Annotated walk-through of a minibinder against a TIGR04376 family protein

The target is a TIGR04376 family protein from Anthocerotibacteraceae, and the sequence used here may be only one domain of it. The binder is a 71-residue minibinder. Nothing here has been measured at the bench: the structures and the effects of every mutation are computed.

Target sequence: MGLWDDLEEFLATRLEQFLQANPQLQILVLLEQVRAEEERTQATLNHLRLEEKELYQQILSTAQEIQKWFERKEKAQAGGRTDLAQAAAEQEVQLLTQGNQLWSRKSEVIHQIQLQEELLQKLTPRRQELEARQQATQTPPTTRPLKDDLEARFQRWEVDQALEDLKRKMGR
Starting design: SDDDDDEERERNRRRLRHLEKKLADANKRMDKAIKEGDDDDDREEYREKVREAFIEFSRIVEEIEEVEEAL

The predicted pose of the binder on its target:
Amino acid sequence: MGLWDDLEEFLATRLEQFLQANPQLQILVLLEQVRAEEERTQATLNHLRLEEKELYQQILSTAQEIQKWFERKEKAQAGGRTDLAQAAAEQEVQLLTQGNQLWSRKSEVIHQIQLQEELLQKLTPRRQELEARQQATQTPPTTRPLKDDLEARFQRWEVDQALEDLKRKMGR
Amino acid sequence: SDDDDDEERERNRRRLRHLEKKLADANKRMDKAIKEGDDDDDREEYREKVREAFIEFSRIVEEIEEVEEAL
Repeated sequence: MGLWDDLEEFLATRLEQFLQANPQLQILVLLEQVRAEEERTQATLNHLRLEEKELYQQILSTAQEIQKWFERKEKAQAGGRTDLAQAAAEQEVQLLTQGNQLWSRKSEVIHQIQLQEELLQKLTPRRQELEARQQATQTPPTTRPLKDDLEARFQRWEVDQALEDLKRKMGR
Repeated sequence: SDDDDDEERERNRRRLRHLEKKLADANKRMDKAIKEGDDDDDREEYREKVREAFIEFSRIVEEIEEVEEAL
């Protein structure tokens, strides 16, 4: 259907087998798409790693506040100040709720990092394989007739049209 | 001396590996404590378990940072 749905199949399949099953795909177009996906994956990783670092610090700060208000509650109870103990308990509950939310988000971010790292580890070698294949194709052993050049230009245009349709469906 | 410095760095690396294992265990305990609260059990017991898990996590991380600074 779309290139996005085929990306997982492409990464799981040997390049030669995938190209044989998809003879209309031009190596240059596929290389462009793999490079774009690699760049998007790296950008997503960079953002997630910054978010993880920020969450880590927020969790530590929240844990310190939880301890502070728990100790205040204990002191107020020991001093017979049940009004202050109740107020401190309410602060602790709010901080525990905040901590739980931060922890849940951190766990999700770590999971997404792992998924993106796995994807990047598959994309990078495939890009390199496609680059090597493109260079071998561009090493001309002979001159080719102009008729073959015109056919290639129409094929590139037709692939570009299909890819623009795909990108419009995926990216808006 | 150089031998004393190398031995101290080796002790700190060994301590760091131990603390990282403790951190992994603390992460699992935090996950368990938060998940058990979803069952809407005793709210005071739940809060105590989550509080202790956060405090333990915080102490381990602070100790890791102290050891890393010494390396």

The starting design lays two helices against a helical surface of the target. Helix 1 works mostly around the target's Trp103: binder residues Asn27, Met30 and Ile34 rest against it, and Asp31 hydrogen-bonds to it. Helix 2 covers more ground. Its Phe54 sits among the target's Ile59, Ala63, Ile66 and Gly99, while Phe57 lies against Tyr56, Ile59, Leu60 and Trp103. Around these two rings, Arg47 and Val50 touch Leu96, Arg51 forms a salt bridge with Glu92, Tyr46 hydrogen-bonds to Asn100, and Val61 covers Tyr56 and Leu60. Each step below changes one or two binder residues in the template, the best design so far.

Step 1 combines Asp31→Leu and Arg51→Asn. In the template, Asp31 hydrogen-bonds to the target's Trp103, and Arg51 lies along Ile66 and Phe70 and pairs with Glu92, though it also sits near the like-charged Lys73. Predicted binding is far weaker, and the template stays. The model settles on no reliable pose, so new contacts can't be read. A likely factor is lost polarity and charge: leucine cannot replace the aspartate's side-chain hydrogen bonding, and asparagine cannot form a salt bridge.

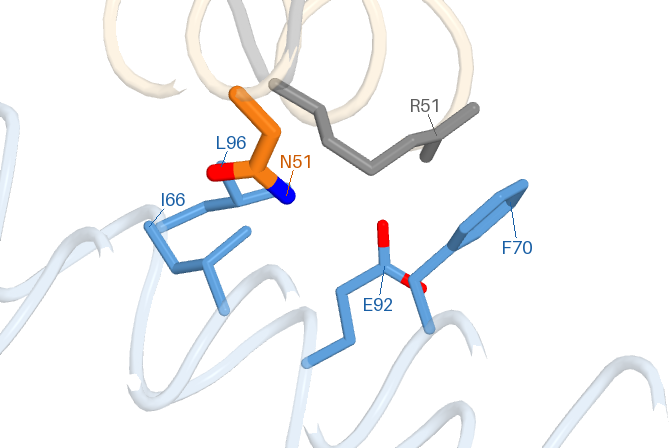
Close-up of Arg51→Asn laid onto the starting design's pose, with the old side chain gray, the new one orange and the target's Ile66, Phe70, Glu92 and Leu96 blue. Here and below, any dashes link polar atoms that lie close in one sampled model; the text counts only contacts that most of the models share.

Step 2 brings Phe54→Ser and Ser58→Ile. Phe54 fills the space between the target's Ile59, Ala63, Ile66 and Gly99; Ser58 makes only slight contact with Leu60, Ala63 and Gln64. The modelled interaction gets much weaker, and the template is unchanged. Again there is no dependable pose. Serine is small and polar where a large ring sat among nonpolar residues, which probably hurts, but the share owed to Ile58 is unknown.

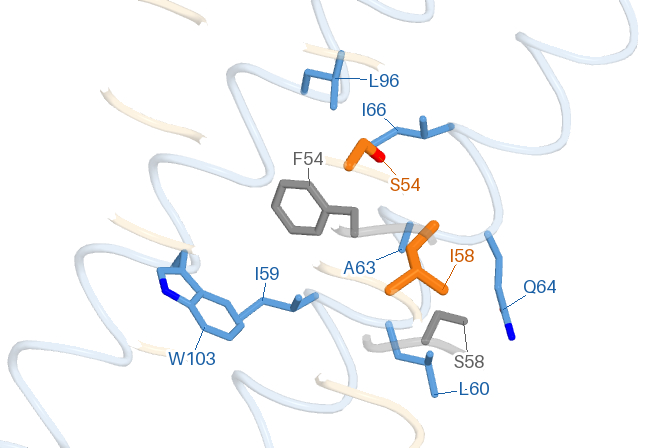
Close-up of Phe54→Ser and Ser58→Ile near the target's Ile59, Leu60, Ala63, Gln64, Ile66, Leu96 and Trp103.

In step 3 the mutations are Phe54→Tyr and Phe57→Ser. The first residue has the contacts just described; the second touches the target's Tyr56, Ile59, Leu60 and Trp103. Predicted binding drops by a large margin, so the template stands. No trustworthy pose emerges. Losing the ring at 57 likely matters, and the hydroxyl that tyrosine adds at 54 may suit a nonpolar setting poorly.

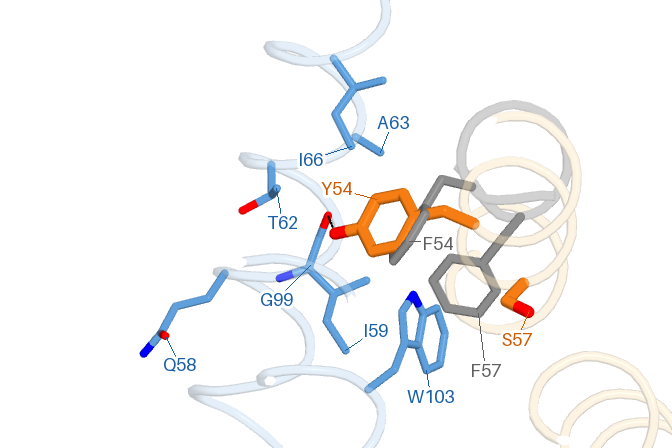
Close-up of Phe54→Tyr and Phe57→Ser near the target's Gln58, Ile59, Thr62, Ala63, Ile66, Gly99 and Trp103.

Step 4 pairs Ile34→Met with Phe54→Leu. Ile34 touches the target's Asn100 and Trp103, and Phe54 has its usual four neighbors. Predicted binding is about the same, and the template is kept. Met34 holds both of the old contacts. Leu54 gives up its former neighbors for Trp103, while Asn27 gains a hydrogen bond to Lys106. Both new side chains are still nonpolar, which may be why the pair is tolerated.

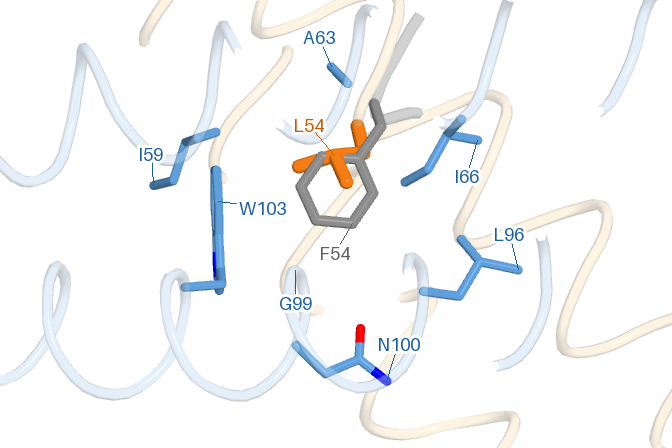
Close-up of Phe54→Leu near the target's Ile59, Ala63, Ile66, Leu96, Gly99, Asn100 and Trp103.

For step 5, Asp31→Trp joins Val61→Leu. Asp31 hydrogen-bonds to the target's Trp103; Val61 rests on Tyr56 and Leu60. The result is a much weaker predicted interaction, and the template remains. Trp31 does lie against Trp103 and Ser107, but its hydrogen bond is gone, and Leu61 keeps only Tyr56. The added aromatic surface apparently doesn't make up for the lost polar contact, though the two mutations can't be separated.

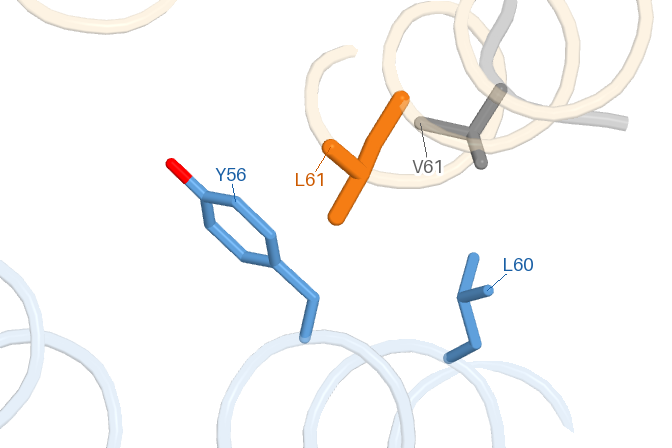
Close-up of Val61→Leu near the target's Tyr56 and Leu60.

Step 6 places two tryptophans side by side, Arg51→Trp and Phe54→Trp. They replace the arginine that pairs with Glu92 and the phenylalanine set among Ile59, Ala63, Ile66 and Gly99. The modelled interaction gets weaker; the template is not replaced. Trp51 touches Phe70, Glu92 and Leu96, and Trp54 keeps all its old neighbors while adding Leu96, Trp103 and a hydrogen bond to Asn100. More contact has not helped, perhaps because the charge pairing with Glu92 is lost.

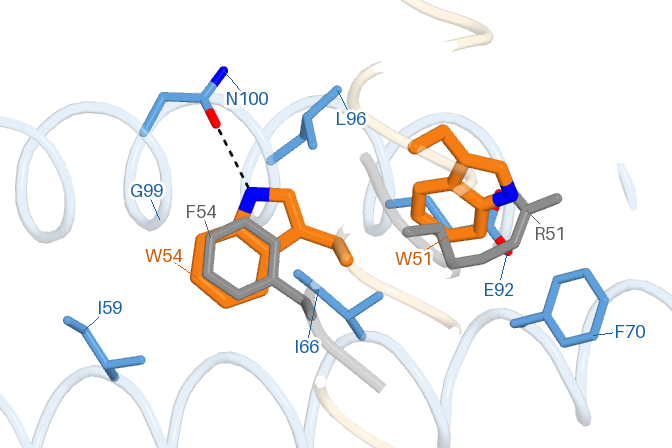
Close-up of Phe54→Trp and Arg51→Trp near the target's Ile59, Ile66, Phe70, Glu92, Leu96, Gly99 and Asn100.

Step 7 tests Arg47→Leu with Phe57→Leu. Arg47 lies over the target's Val93 and Leu96, and Phe57 spans Tyr56, Ile59, Leu60 and Trp103. Predicted binding is far weaker, leaving the template in place. Leu47 retains only Leu96, and Leu57 only Trp103. A leucine lacks the flat aromatic ring that covered several residues at 57, a plausible part of the loss.

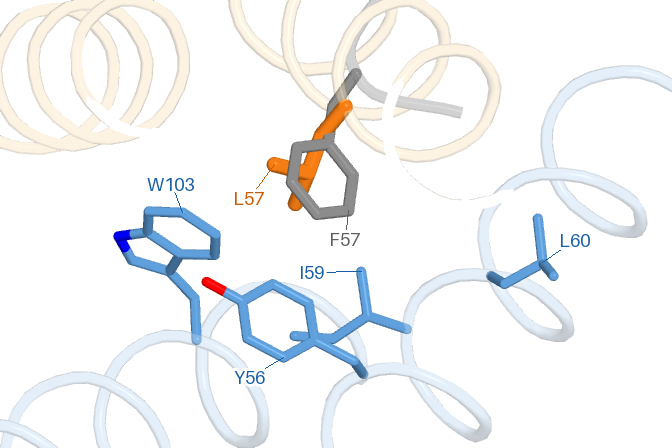
Close-up of Phe57→Leu near the target's Tyr56, Ile59, Leu60 and Trp103.

In step 8, Asn27→Asp comes with Val61→Ile. Asn27 touches the target's Trp103, and Val61 touches Tyr56 and Leu60. There is little change in the prediction, so the template carries on. Asp27 stays on Trp103 and gains a salt bridge with Lys106, as opposite charges allow; Ile61 keeps Tyr56 but not Leu60. The gain may be offset by losses such as the hydrogen bond between the binder's Glu62 and the target's Gln64.

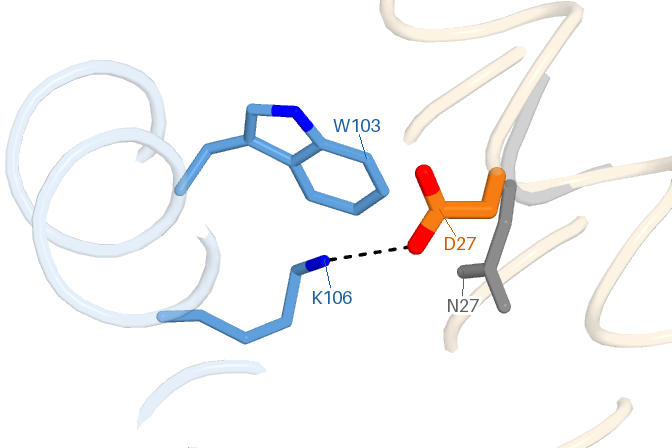
Close-up of Asn27→Asp near the target's Trp103 and Lys106.

Step 9 has Arg51→Ala and Val61→Ile. Arg51 supplies the salt bridge to the target's Glu92 and contacts with Ile66 and Phe70; Val61 covers Tyr56 and Leu60. The design is predicted to bind more weakly, and the template holds. Ala51 only grazes Ile66, Glu92 and Leu96, and Ile61 meets Tyr56 alone. Alanine is short and uncharged, so the missing salt bridge is a reasonable suspect.

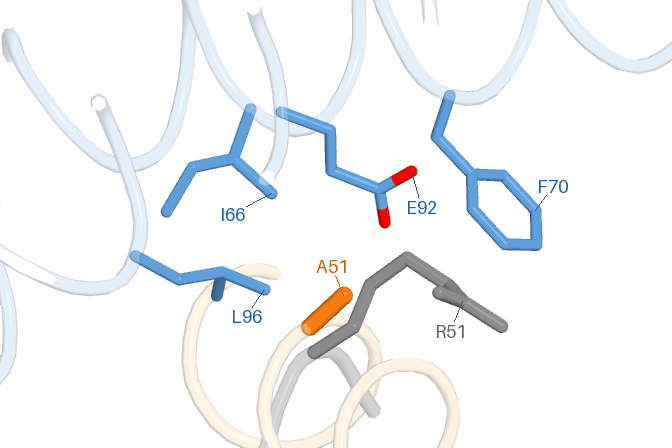
Close-up of Arg51→Ala near the target's Ile66, Phe70, Glu92 and Leu96.

Step 10 introduces tyrosine twice, Met30→Tyr and Ile55→Tyr. Met30 sits against the target's Trp103 and Ile55 against Gln67. The modelled interaction becomes much weaker, and the template is retained. With no believable pose, the contacts can't explain the result; the larger, more polar side chains may simply fit poorly at one or both positions.

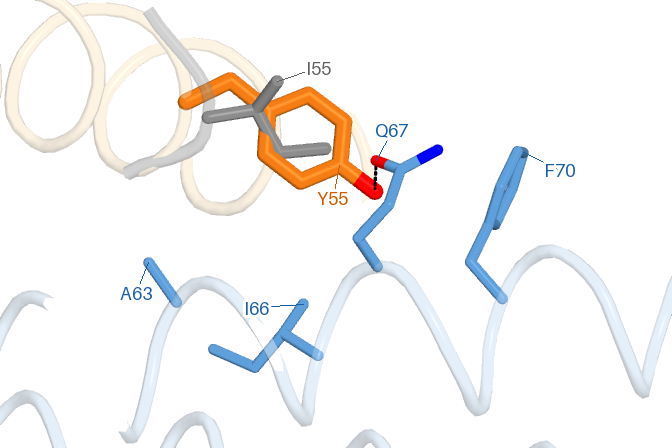
Close-up of Ile55→Tyr near the target's Ala63, Ile66, Gln67 and Phe70.

Step 11 takes Phe54→Trp together with Ile55→Met. The old residues touch Ile59, Ala63, Ile66 and Gly99 from position 54, and Gln67 from position 55. Weaker binding is predicted, so the template does not change. Trp54 reaches the same four residues, and Met55 adds Ala63. Elsewhere, Phe57 loses Tyr56 and Glu62 loses its hydrogen bond to Gln64. The bulk of tryptophan may disturb these neighbors.

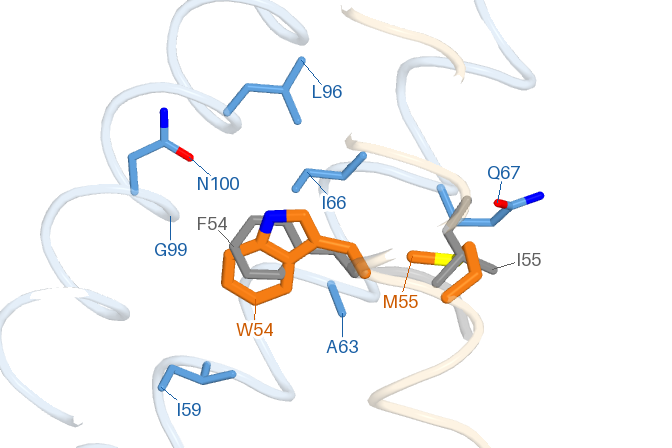
Close-up of Phe54→Trp and Ile55→Met near the target's Ile59, Ala63, Ile66, Gln67, Leu96, Gly99 and Asn100.

Step 12 makes two modest swaps, Met30→Leu and Asp31→Asn, both at residues that meet the target's Trp103, one by nonpolar contact and the other by a hydrogen bond. Predicted binding is weaker, and the template persists. Yet Leu30 still touches Trp103 and Asn31 still hydrogen-bonds to it. The listed contacts don't account for the loss; the removal of a negative charge is one possibility.

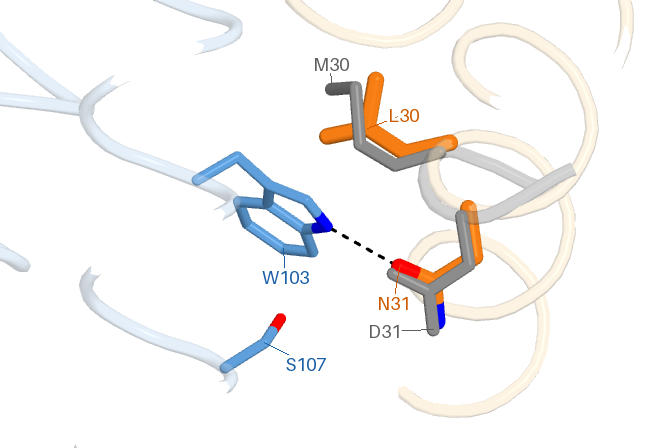
Close-up of Asp31→Asn and Met30→Leu near the target's Trp103 and Ser107.

In step 13, Met30→Phe and Phe54→Met trade the two side-chain types between helices. Met30 touches the target's Trp103, and Phe54 sits among Ile59, Ala63, Ile66 and Gly99. The modelled interaction is far weaker, with the template unaltered. The pose is too uncertain to interpret. Methionine is nonpolar but lacks an aromatic ring, which may count against it at 54, and the part played by Phe30 is unclear.

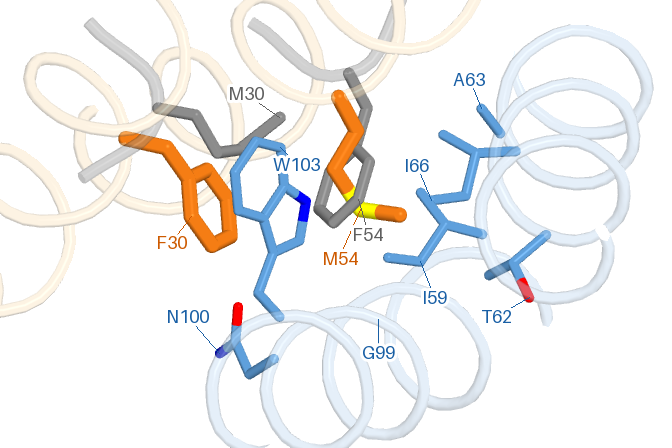
Close-up of Phe54→Met and Met30→Phe near the target's Ile59, Thr62, Ala63, Ile66, Gly99, Asn100 and Trp103.

Step 14 changes Tyr46→Trp and Ser58→Gly. Tyr46 hydrogen-bonds to the target's Asn100, while Ser58 has light contact with Leu60, Ala63 and Gln64. Predicted binding holds about level, and the template stays put. Trp46 rests on Asn100 instead of hydrogen-bonding to it, and Gly58 remains lightly placed near Leu60 and Ala63. Surface contact may stand in for the lost hydrogen bond.

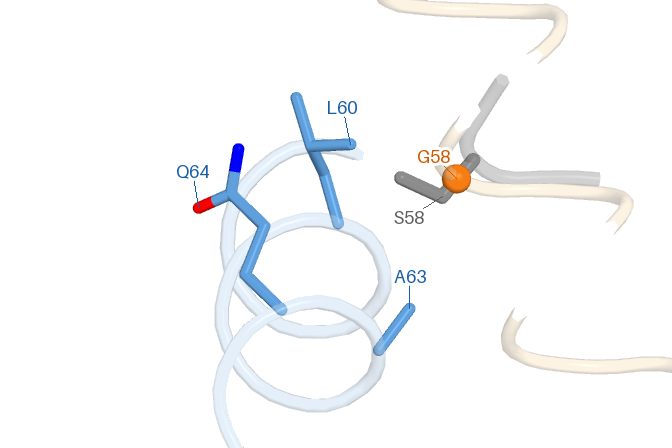
Close-up of Ser58→Gly near the target's Leu60, Ala63 and Gln64.

Step 15 joins Met30→Phe to Asp31→Ile, again altering the nonpolar contact and the hydrogen bond to the target's Trp103. A much weaker interaction is predicted, and the template survives. No firm pose is available. Isoleucine has no polar side-chain group to offer Trp103, which probably contributes.

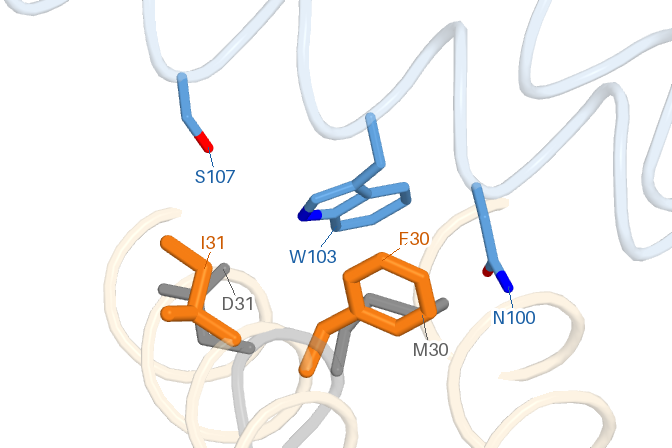
Close-up of Asp31→Ile and Met30→Phe near the target's Asn100, Trp103 and Ser107.

Step 16 keeps Asp31→Ile but combines it with Met30→Leu, at the same two Trp103-facing positions. Predicted binding is again far weaker, and the template stays. The pose is unreliable here too. Leu30 also appeared in step 12, where Asn31 accompanied it and the loss was smaller, so a nonpolar residue at 31 looks the more costly partner.

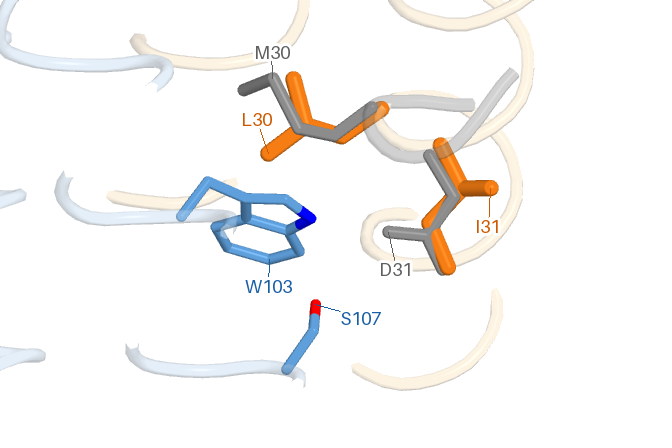
Close-up of Asp31→Ile and Met30→Leu near the target's Trp103 and Ser107.

Step 17 trims two side chains, Ser58→Gly and Val61→Ala. Ser58 lies lightly near the target's Leu60, Ala63 and Gln64, and Val61 rests on Tyr56 and Leu60. Predicted binding is stronger, so both mutations enter the template. Ala61 keeps Leu60, Glu62 now touches Gln64, and Glu65 gains a hydrogen bond to Gln57. Smaller side chains may let the end of helix 2 sit better, though the pair can't be split.

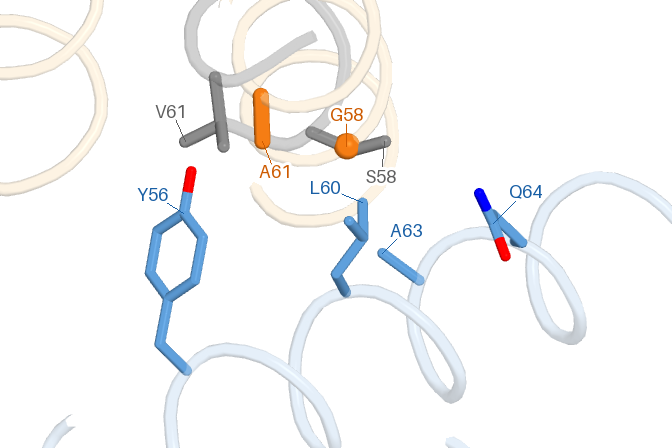
Close-up of Val61→Ala and Ser58→Gly near the target's Tyr56, Leu60, Ala63 and Gln64.

Step 18 adds Asp40→Ala and Phe57→Trp to that template. Asp40 is in the loop and has no steady contact with the target; Phe57 touches Tyr56, Ile59 and Trp103. The modelled interaction gets stronger, and both mutations are carried forward. Ala40 still has no steady contact, while Trp57 keeps its three neighbors and gains Leu60. The larger aromatic surface is a likely source of the gain, but a contribution from Ala40 can't be excluded.

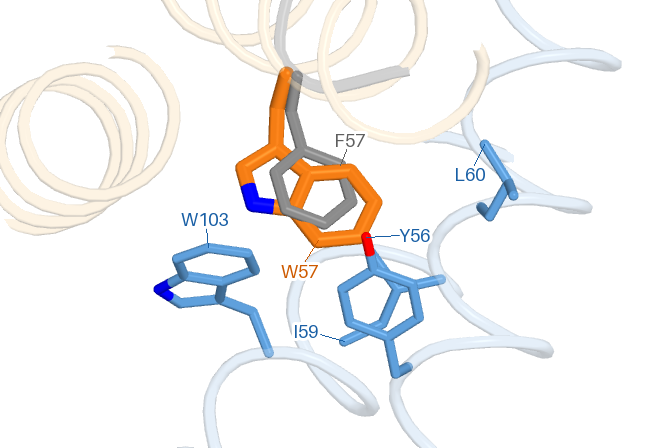
Close-up of Phe57→Trp near the target's Tyr56, Ile59, Leu60 and Trp103.

The best design overall is therefore the one from step 18, which carries Asp40→Ala, Phe57→Trp, Ser58→Gly and Val61→Ala. Its predicted binding is far stronger than that of the starting design.

Final design: SDDDDDEERERNRRRLRHLEKKLADANKRMDKAIKEGDDADDREEYREKVREAFIEWGRIAEEIEEVEEAL

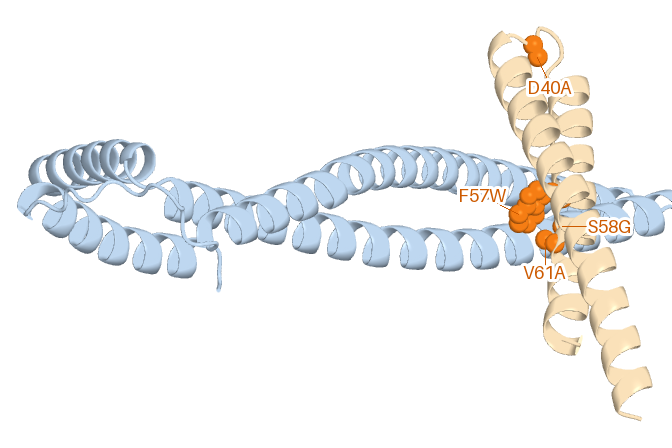
The whole final complex, with the target pale blue, the binder pale orange and the side chains that differ from the start shown as orange spheres.

Taken together, the predictions favor a binder that presents a nonpolar, largely aromatic face with a few well-placed polar groups. Position 57 wants a broad aromatic ring against Tyr56, Ile59, Leu60 and Trp103: tryptophan appears in a gain, while serine and leucine appear in large losses. Position 54 favors phenylalanine. Leucine is tolerated alongside Met34, but tryptophan, tyrosine, methionine and serine all appear in weaker designs. At position 31, keep aspartate facing Trp103; nonpolar replacements always accompany large losses, and even asparagine comes with a smaller one. At 51, keep arginine for Glu92, since asparagine, tryptophan and alanine all coincide with weaker predictions. Methionine at 30 is the safest choice seen, although its replacements were never tested alone. Near the end of helix 2, small residues at 58 and 61 look favorable together, whereas isoleucine at 58 came with a large loss. Positions 27, 34 and 46 seem more forgiving, accepting aspartate, methionine and tryptophan in pairs that left the prediction about level. The main things to avoid are nonpolar side chains in place of Asp31, loss of the charge at Arg51, and the assumption that more contact always means stronger predicted binding.